A leucine on a helix of the target, a bacterial DUF1015 domain-containing protein, lay at the heart of the site, with nonpolar side chains of a 69-residue minibinder gathered around it. Structures and outcomes alike were computed, with each effect judged from a predicted interface and nothing measured.

Target sequence: MDYNRVVADLAGNPEEEFIKKISEKFTIEKYSGESAYRPEARHTFGVYLDNYWYKLTAKPGTFDEDDVVDSLDVSILQNNLLTPILGIKDPRTDQRIEFVGGIRGLEELEKRVKAGMKVAFSMYPTSIEELMKVANAEKLMPPKSTWFEPKLRSGIFIHKL

Starting binder sequence: QTRQERLRERMQEQVNEVIDYYIYSDDKSKEPFRAFVKLAKALYESENLTEDDIEALEQAAQDFIDASQ

That leucine was the target's Leu131, and it met Val15 from the binder's first helix and Phe33, Phe36 and Val37 from its second. The first helix also ran past the target's Tyr3, Arg5, Leu72, Val74 and Thr126, while the second followed the target's helix from Ile128 to Lys139. Each variant was made from the best design so far and compared with it.

The first variant combined Asp20 to Tyr, Tyr24 to Arg and Ala40 to Gly, and was predicted to be strongly disfavoured. In the binder's first helix, Asp20 had formed a salt bridge with the target's Arg5; tyrosine gave that up and lay against the target's Pro91 and Phe99. Arginine at 24 kept a hold on the target's Arg92 and hydrogen-bonded to its Lys89 backbone, but lost the ring's contacts with Val74, Gln78 and Pro91. Position 40 only grazed the target's Ile128 either way, though glycine tends to weaken a helix. Any of these changes could have contributed.

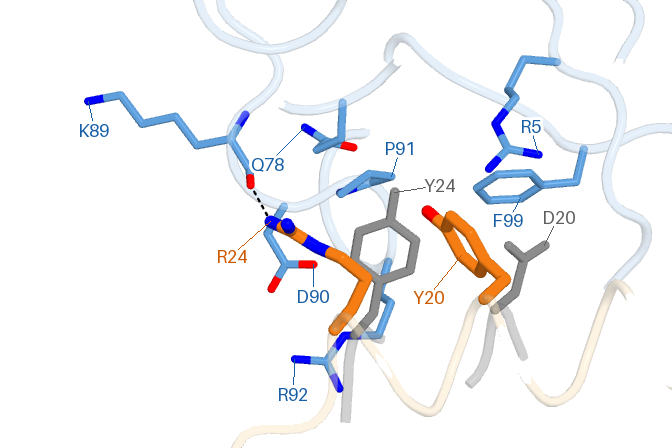
Tyr24 to Arg and Asp20 to Tyr near the target's Arg5, Gln78, Pro91 and Arg92, with old side chains gray, new ones orange and target residues blue. These views use one predicted model apiece and draw its polar contacts as dashes; some don't hold up in repeat predictions, and the text doesn't count them.

According to the prediction, Lys41 to Tyr bound far worse than the starting design. The lysine, in the second helix, had rested against the target's Met132. The variant could not be placed reliably on the target, so its contacts offered no explanation, though a rigid ring may have fitted poorly where a flexible chain had lain.

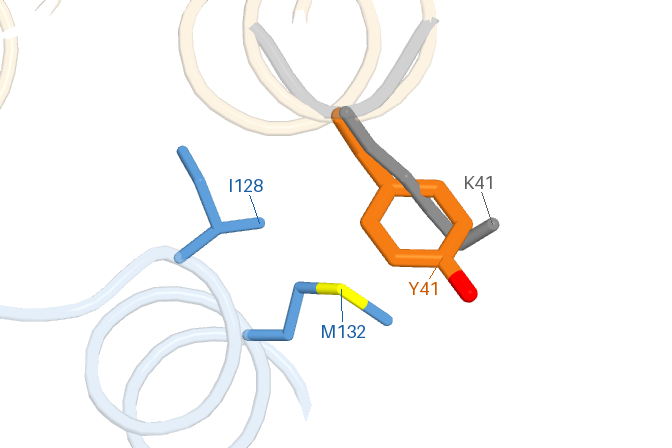
Lys41 to Tyr, overlaid on the earlier pose, beside the target's Ile128 and Met132.

With Val15 to Thr, the complex was expected to form much less readily. The valine had sat against the target's Thr126 and Leu131, and this variant also lacked a dependable pose. Threonine is about the size of valine but has a hydroxyl in place of a methyl group, so the likely cost was a polar group in a greasy spot.

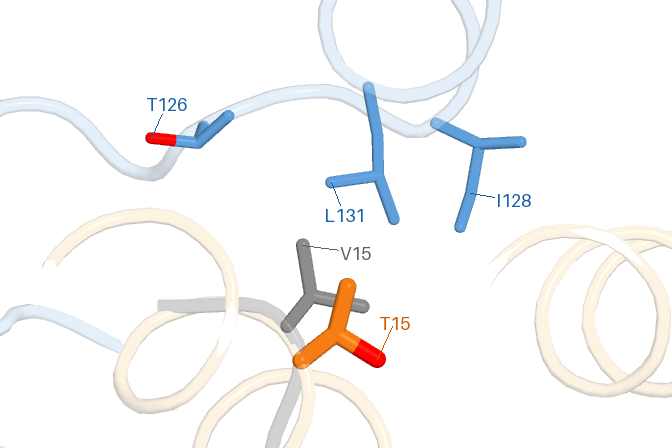
Val15 to Thr, overlaid on the earlier pose, with the target's Thr126, Ile128 and Leu131.

On swapping Arg34 to Gln, predicted binding improved. The arginine, in the second helix, had simply leaned on the target's Lys139, putting like charges close together. Glutamine kept that contact, settled against the target's Ala135, and hydrogen-bonded to the Ala135 backbone and to Glu138. The binder's Phe33 also reached Glu138. A shorter, neutral amide apparently suited this stretch better, and the variant became the best design so far.

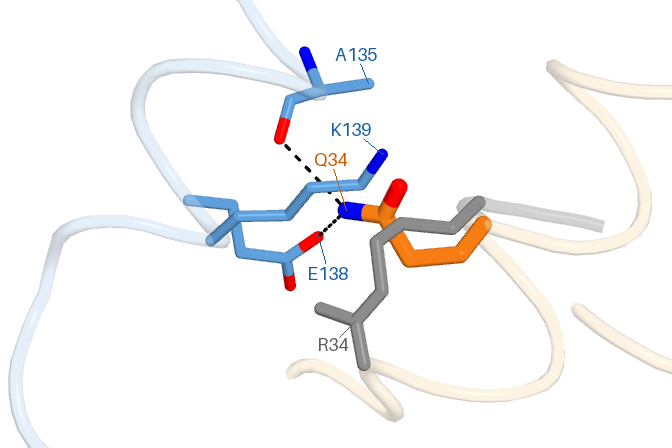
Arg34 to Gln beside the target's Ala135, Glu138 and Lys139.

A variant carrying Arg10 to Lys, Ile23 to Met and Gln34 to Tyr probably bound worse, by the model's account. Position 10 had little contact before or after. Methionine at 23 exchanged the target's Leu72 for Ser75 while staying on Val69 and Val74. Tyrosine at 34 hydrogen-bonded to the backbone of the target's Glu138 and Lys139 but left Ala135. The binder's Tyr22 gained a hydrogen bond to Glu138, while its Tyr24 and Phe33 lost contact with Val74 and Glu138, respectively. Looser packing may have outweighed the new bonds, but no single swap could be blamed.

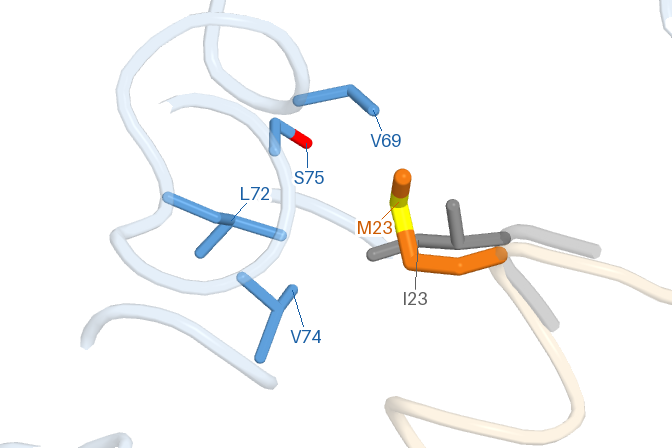
Ile23 to Met among the target's Val69, Leu72, Val74 and Ser75.

Per the model, Asp27 to Glu probably did not alter affinity. This position lay in the loop between the binder's first two helices, and neither acid made lasting contact with the target. The swap was not kept.

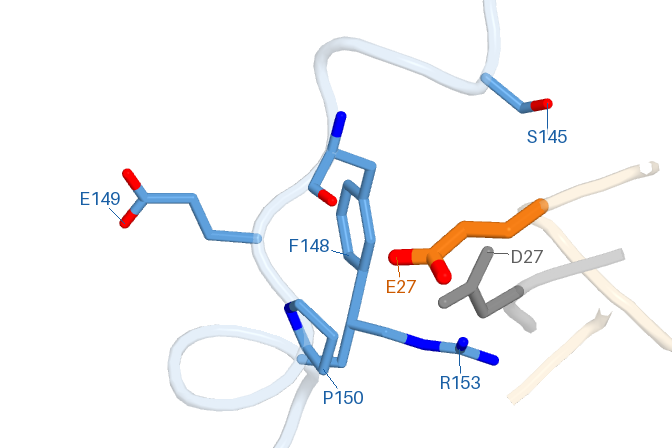
Asp27 to Glu, with the target's Ser145, Phe148, Glu149 and Arg153.

Under Val15 to Ile, Tyr21 to Glu and Val37 to Ala together, the predicted interaction was favoured. Isoleucine kept valine's contacts with the target's Thr126 and Leu131 and, unlike threonine, added nonpolar bulk. Tyr21 had only brushed the target's Arg92, whereas glutamate formed a salt bridge with it. Alanine at 37 stayed on Leu131 but let go of the target's Met132 and Ala135, and the binder's Ile19 traded contact with Val134 for Leu131. The new charge pair and a rearranged fit around Leu131 were both plausible causes, and neither was tested alone. All three swaps were carried forward in the new best design so far.

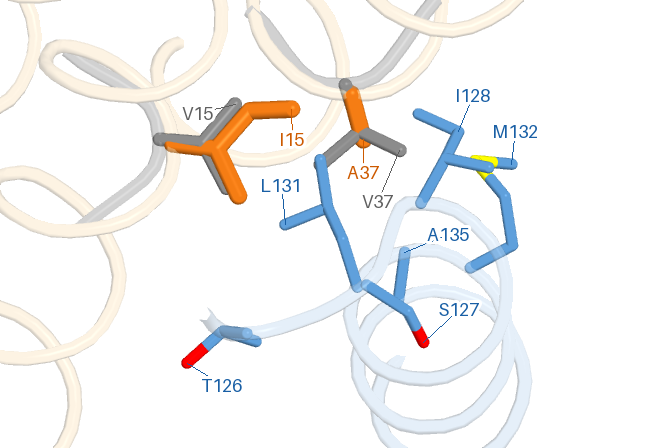
Val15 to Ile and Val37 to Ala around the target's Thr126, Leu131, Met132 and Ala135.

Tyr24 to Phe was predicted to bind no differently from that design. The ring still lay against the target's Val74, Gln78, Pro91 and Arg92, and the backbone hydrogen bond to Arg92 survived. Only the hydrogen bond to Gln78 went, which suggested that the hydroxyl added little. Tyrosine was retained.

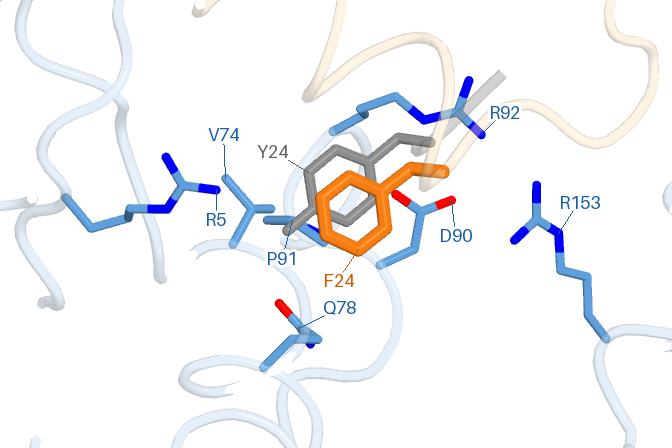
Tyr24 to Phe among the target's Val74, Gln78, Pro91 and Arg92.

After Gln12 to His, the modelled complex formed less readily. The glutamine, in the first helix, had touched the target's Pro125 and hydrogen-bonded to the Thr126 backbone. Histidine held no consistent contact, and the binder's Ile15 also came away from Thr126. A new hydrogen bond from the binder's Lys30 to the target's Glu138 backbone evidently did not compensate.

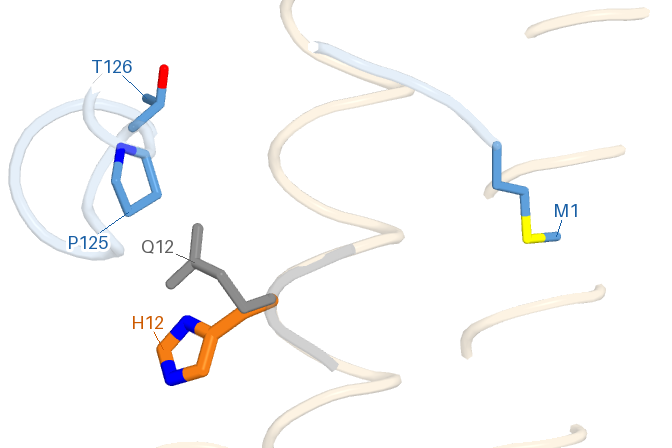
Gln12 to His near the target's Met1, Pro125 and Thr126.

With Gln12 to Met, computed binding suffered. Methionine has a similar reach to glutamine but no amide, and it merely skimmed the target's Met1, Thr126, Ser127 and Ile128. The binder's Ile15 again lost Thr126, although its Asn16 gained a hydrogen bond there. Both swaps at 12 suggested that glutamine's bond to the target backbone helped seat this part of the helix.

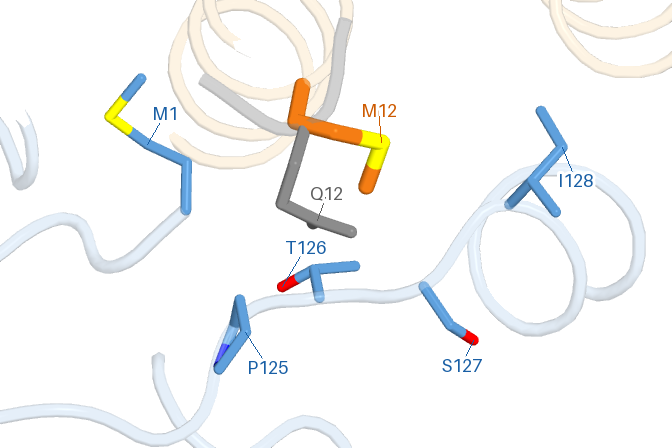
Gln12 to Met near the target's Met1, Pro125, Thr126 and Ile128.

The Glu13 to Asn variant probably bound about equally, going by the prediction. Glu13 had hydrogen-bonded to the target's Ile103 backbone in the starting design, but by this stage it only grazed Gly101 and Ile103. Asparagine was just as marginal beside Gly102 and Ile103, and was not adopted.

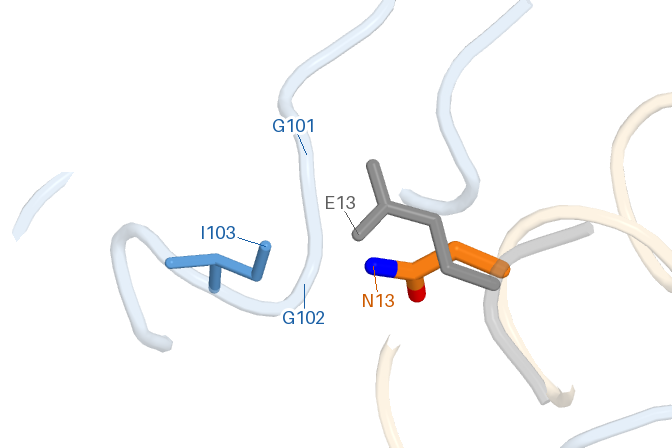
Glu13 to Asn beside the target's Gly101, Gly102 and Ile103.

In the model, combining Ile19 to Asn, Asp20 to Glu and Lys30 to Asn lowered affinity sharply. Ile19 had spanned the target's Leu72, Thr126 and Leu131; asparagine hydrogen-bonded to Thr126 but abandoned both leucines. Glutamate at 20 preserved the contact with the target's Tyr3 and the salt bridge to Arg5, and added Val74. Asparagine at 30 hardly reached the target's Glu138, which also lost its hydrogen bond with the binder's Gln34 while gaining one with Tyr22. The lost nonpolar contact at 19 was a likely cause, echoing threonine at 15, but it was not isolated.

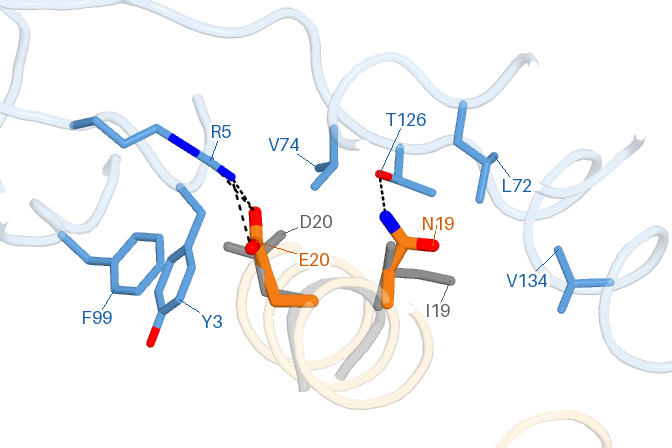
Asp20 to Glu and Ile19 to Asn, with the target's Tyr3, Arg5, Leu72, Val74 and Thr126.

Under Glu13 to Gln, the predicted interaction was essentially unaffected. Glutamine made no lasting contact where glutamate had made only faint ones. As with asparagine, removing the charge seemed to matter little, and Glu13 stayed.

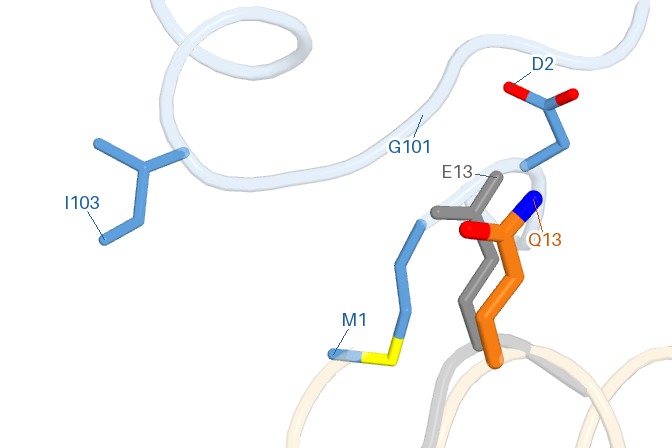
Glu13 to Gln, with the target's Met1, Asp2, Gly101 and Ile103.

Asn16 to Tyr was predicted to bind worse than the best design so far. The asparagine had rested on the target's Tyr3 and hydrogen-bonded to the Thr126 backbone. Tyrosine touched the target's Asp2, Tyr3 and Thr126 but lost that bond. The binder's Gln12 also left Pro125, and its Gln34 lost the bond to Glu138. The bulky ring may have shifted the binder where a small amide had fitted neatly.

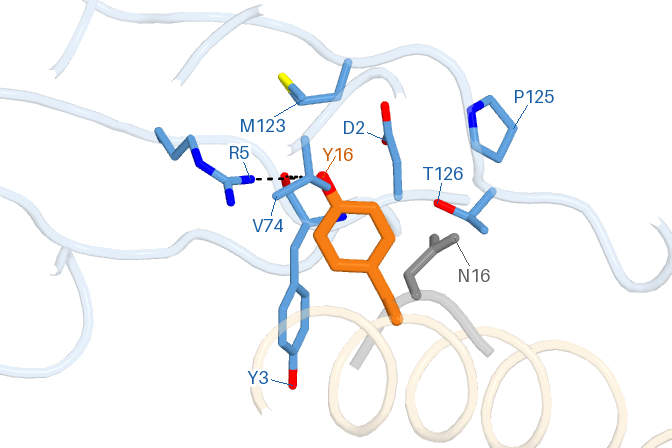
Asn16 to Tyr among the target's Asp2, Tyr3, Pro125 and Thr126.

With Glu17 to Ile, Asp27 to Glu and Ser46 to Ala, the complex was expected to form about as readily. Isoleucine gave position 17 a new contact with the target's Tyr3, and the binder's Gln12 picked up Met1. Of the loop positions, Glu27 came just within reach of the target's Trp147 and Lys151, while 46 stayed out of contact. These peripheral additions brought no net gain and were not kept.

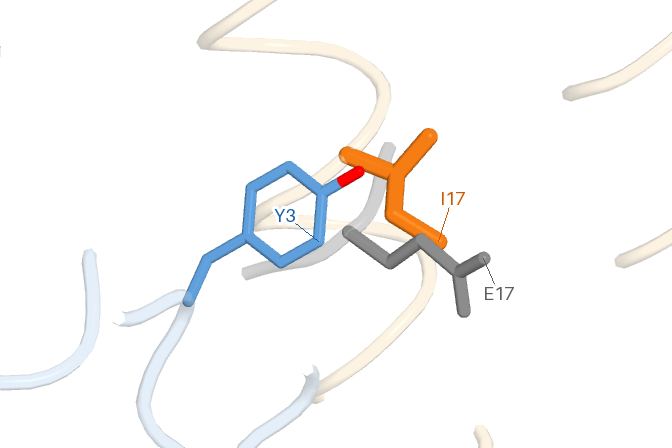
Glu17 to Ile beside the target's Tyr3.

For Tyr24 to Phe, Lys30 to Arg and Ser68 to Ala together, computed binding was about unchanged. Phenylalanine again kept the ring's contacts without the hydrogen bond to the target's Gln78. Arginine at 30 added a salt bridge with the target's Glu138, a contact with Pro143 and a hydrogen bond to the Met141 backbone. Position 68, in the third helix, did not engage the target. The contacts did not explain why the extra bonds brought no benefit.

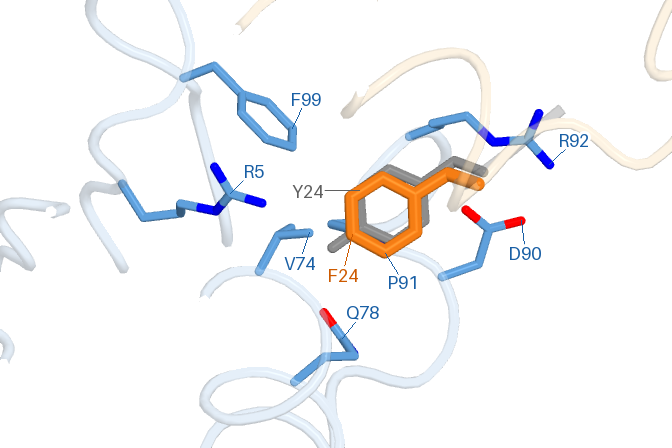
Tyr24 to Phe with the target's Val74, Gln78, Pro91 and Arg92.

The best design overall therefore carried Val15 to Ile, Tyr21 to Glu, Arg34 to Gln and Val37 to Ala. It was predicted to bind far better than the start, with a confidently modelled interface.

Final binder sequence: QTRQERLRERMQEQINEVIDEYIYSDDKSKEPFQAFAKLAKALYESENLTEDDIEALEQAAQDFIDASQ

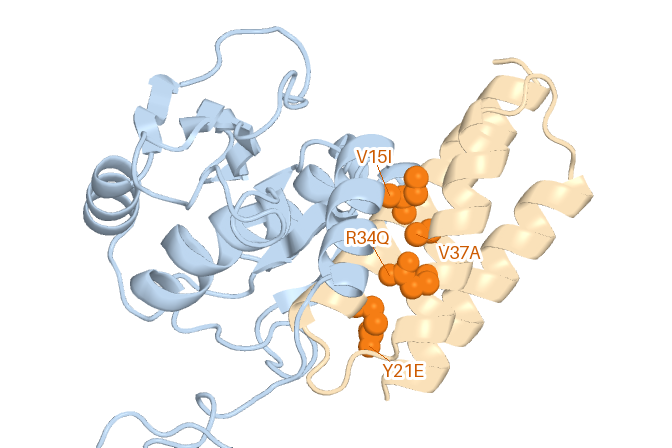
The whole final complex, with the target pale blue, the binder pale orange and the side chains that differ from the start as orange spheres.

The predictions favoured a nonpolar core around the target's Leu131, with valine or isoleucine at binder position 15, supported by Ile19, Phe33 and Phe36, and with alanine acceptable at 37. They also favoured amides where the target offered its backbone: Gln12 and Asn16 at Thr126, and Gln34 at Ala135 and the neighbouring Glu138. Of the retained swaps, only Gln34 showed its benefit alone.

Further along the first helix, the preferred design had Ile23 against the target's Leu72 and Val74, and an aromatic ring at 24, where tyrosine and phenylalanine served equally. Acids at 20 and 21 paired with the target's Arg5 and Arg92, though their separate value was untested. Binder positions 13 and 27 tolerated the conservative swaps tried. The predictions argued against a polar side chain at 15 and probably at 19, histidine or methionine at 12, and tyrosine at 16 or in place of Lys41 beside the target's Met132.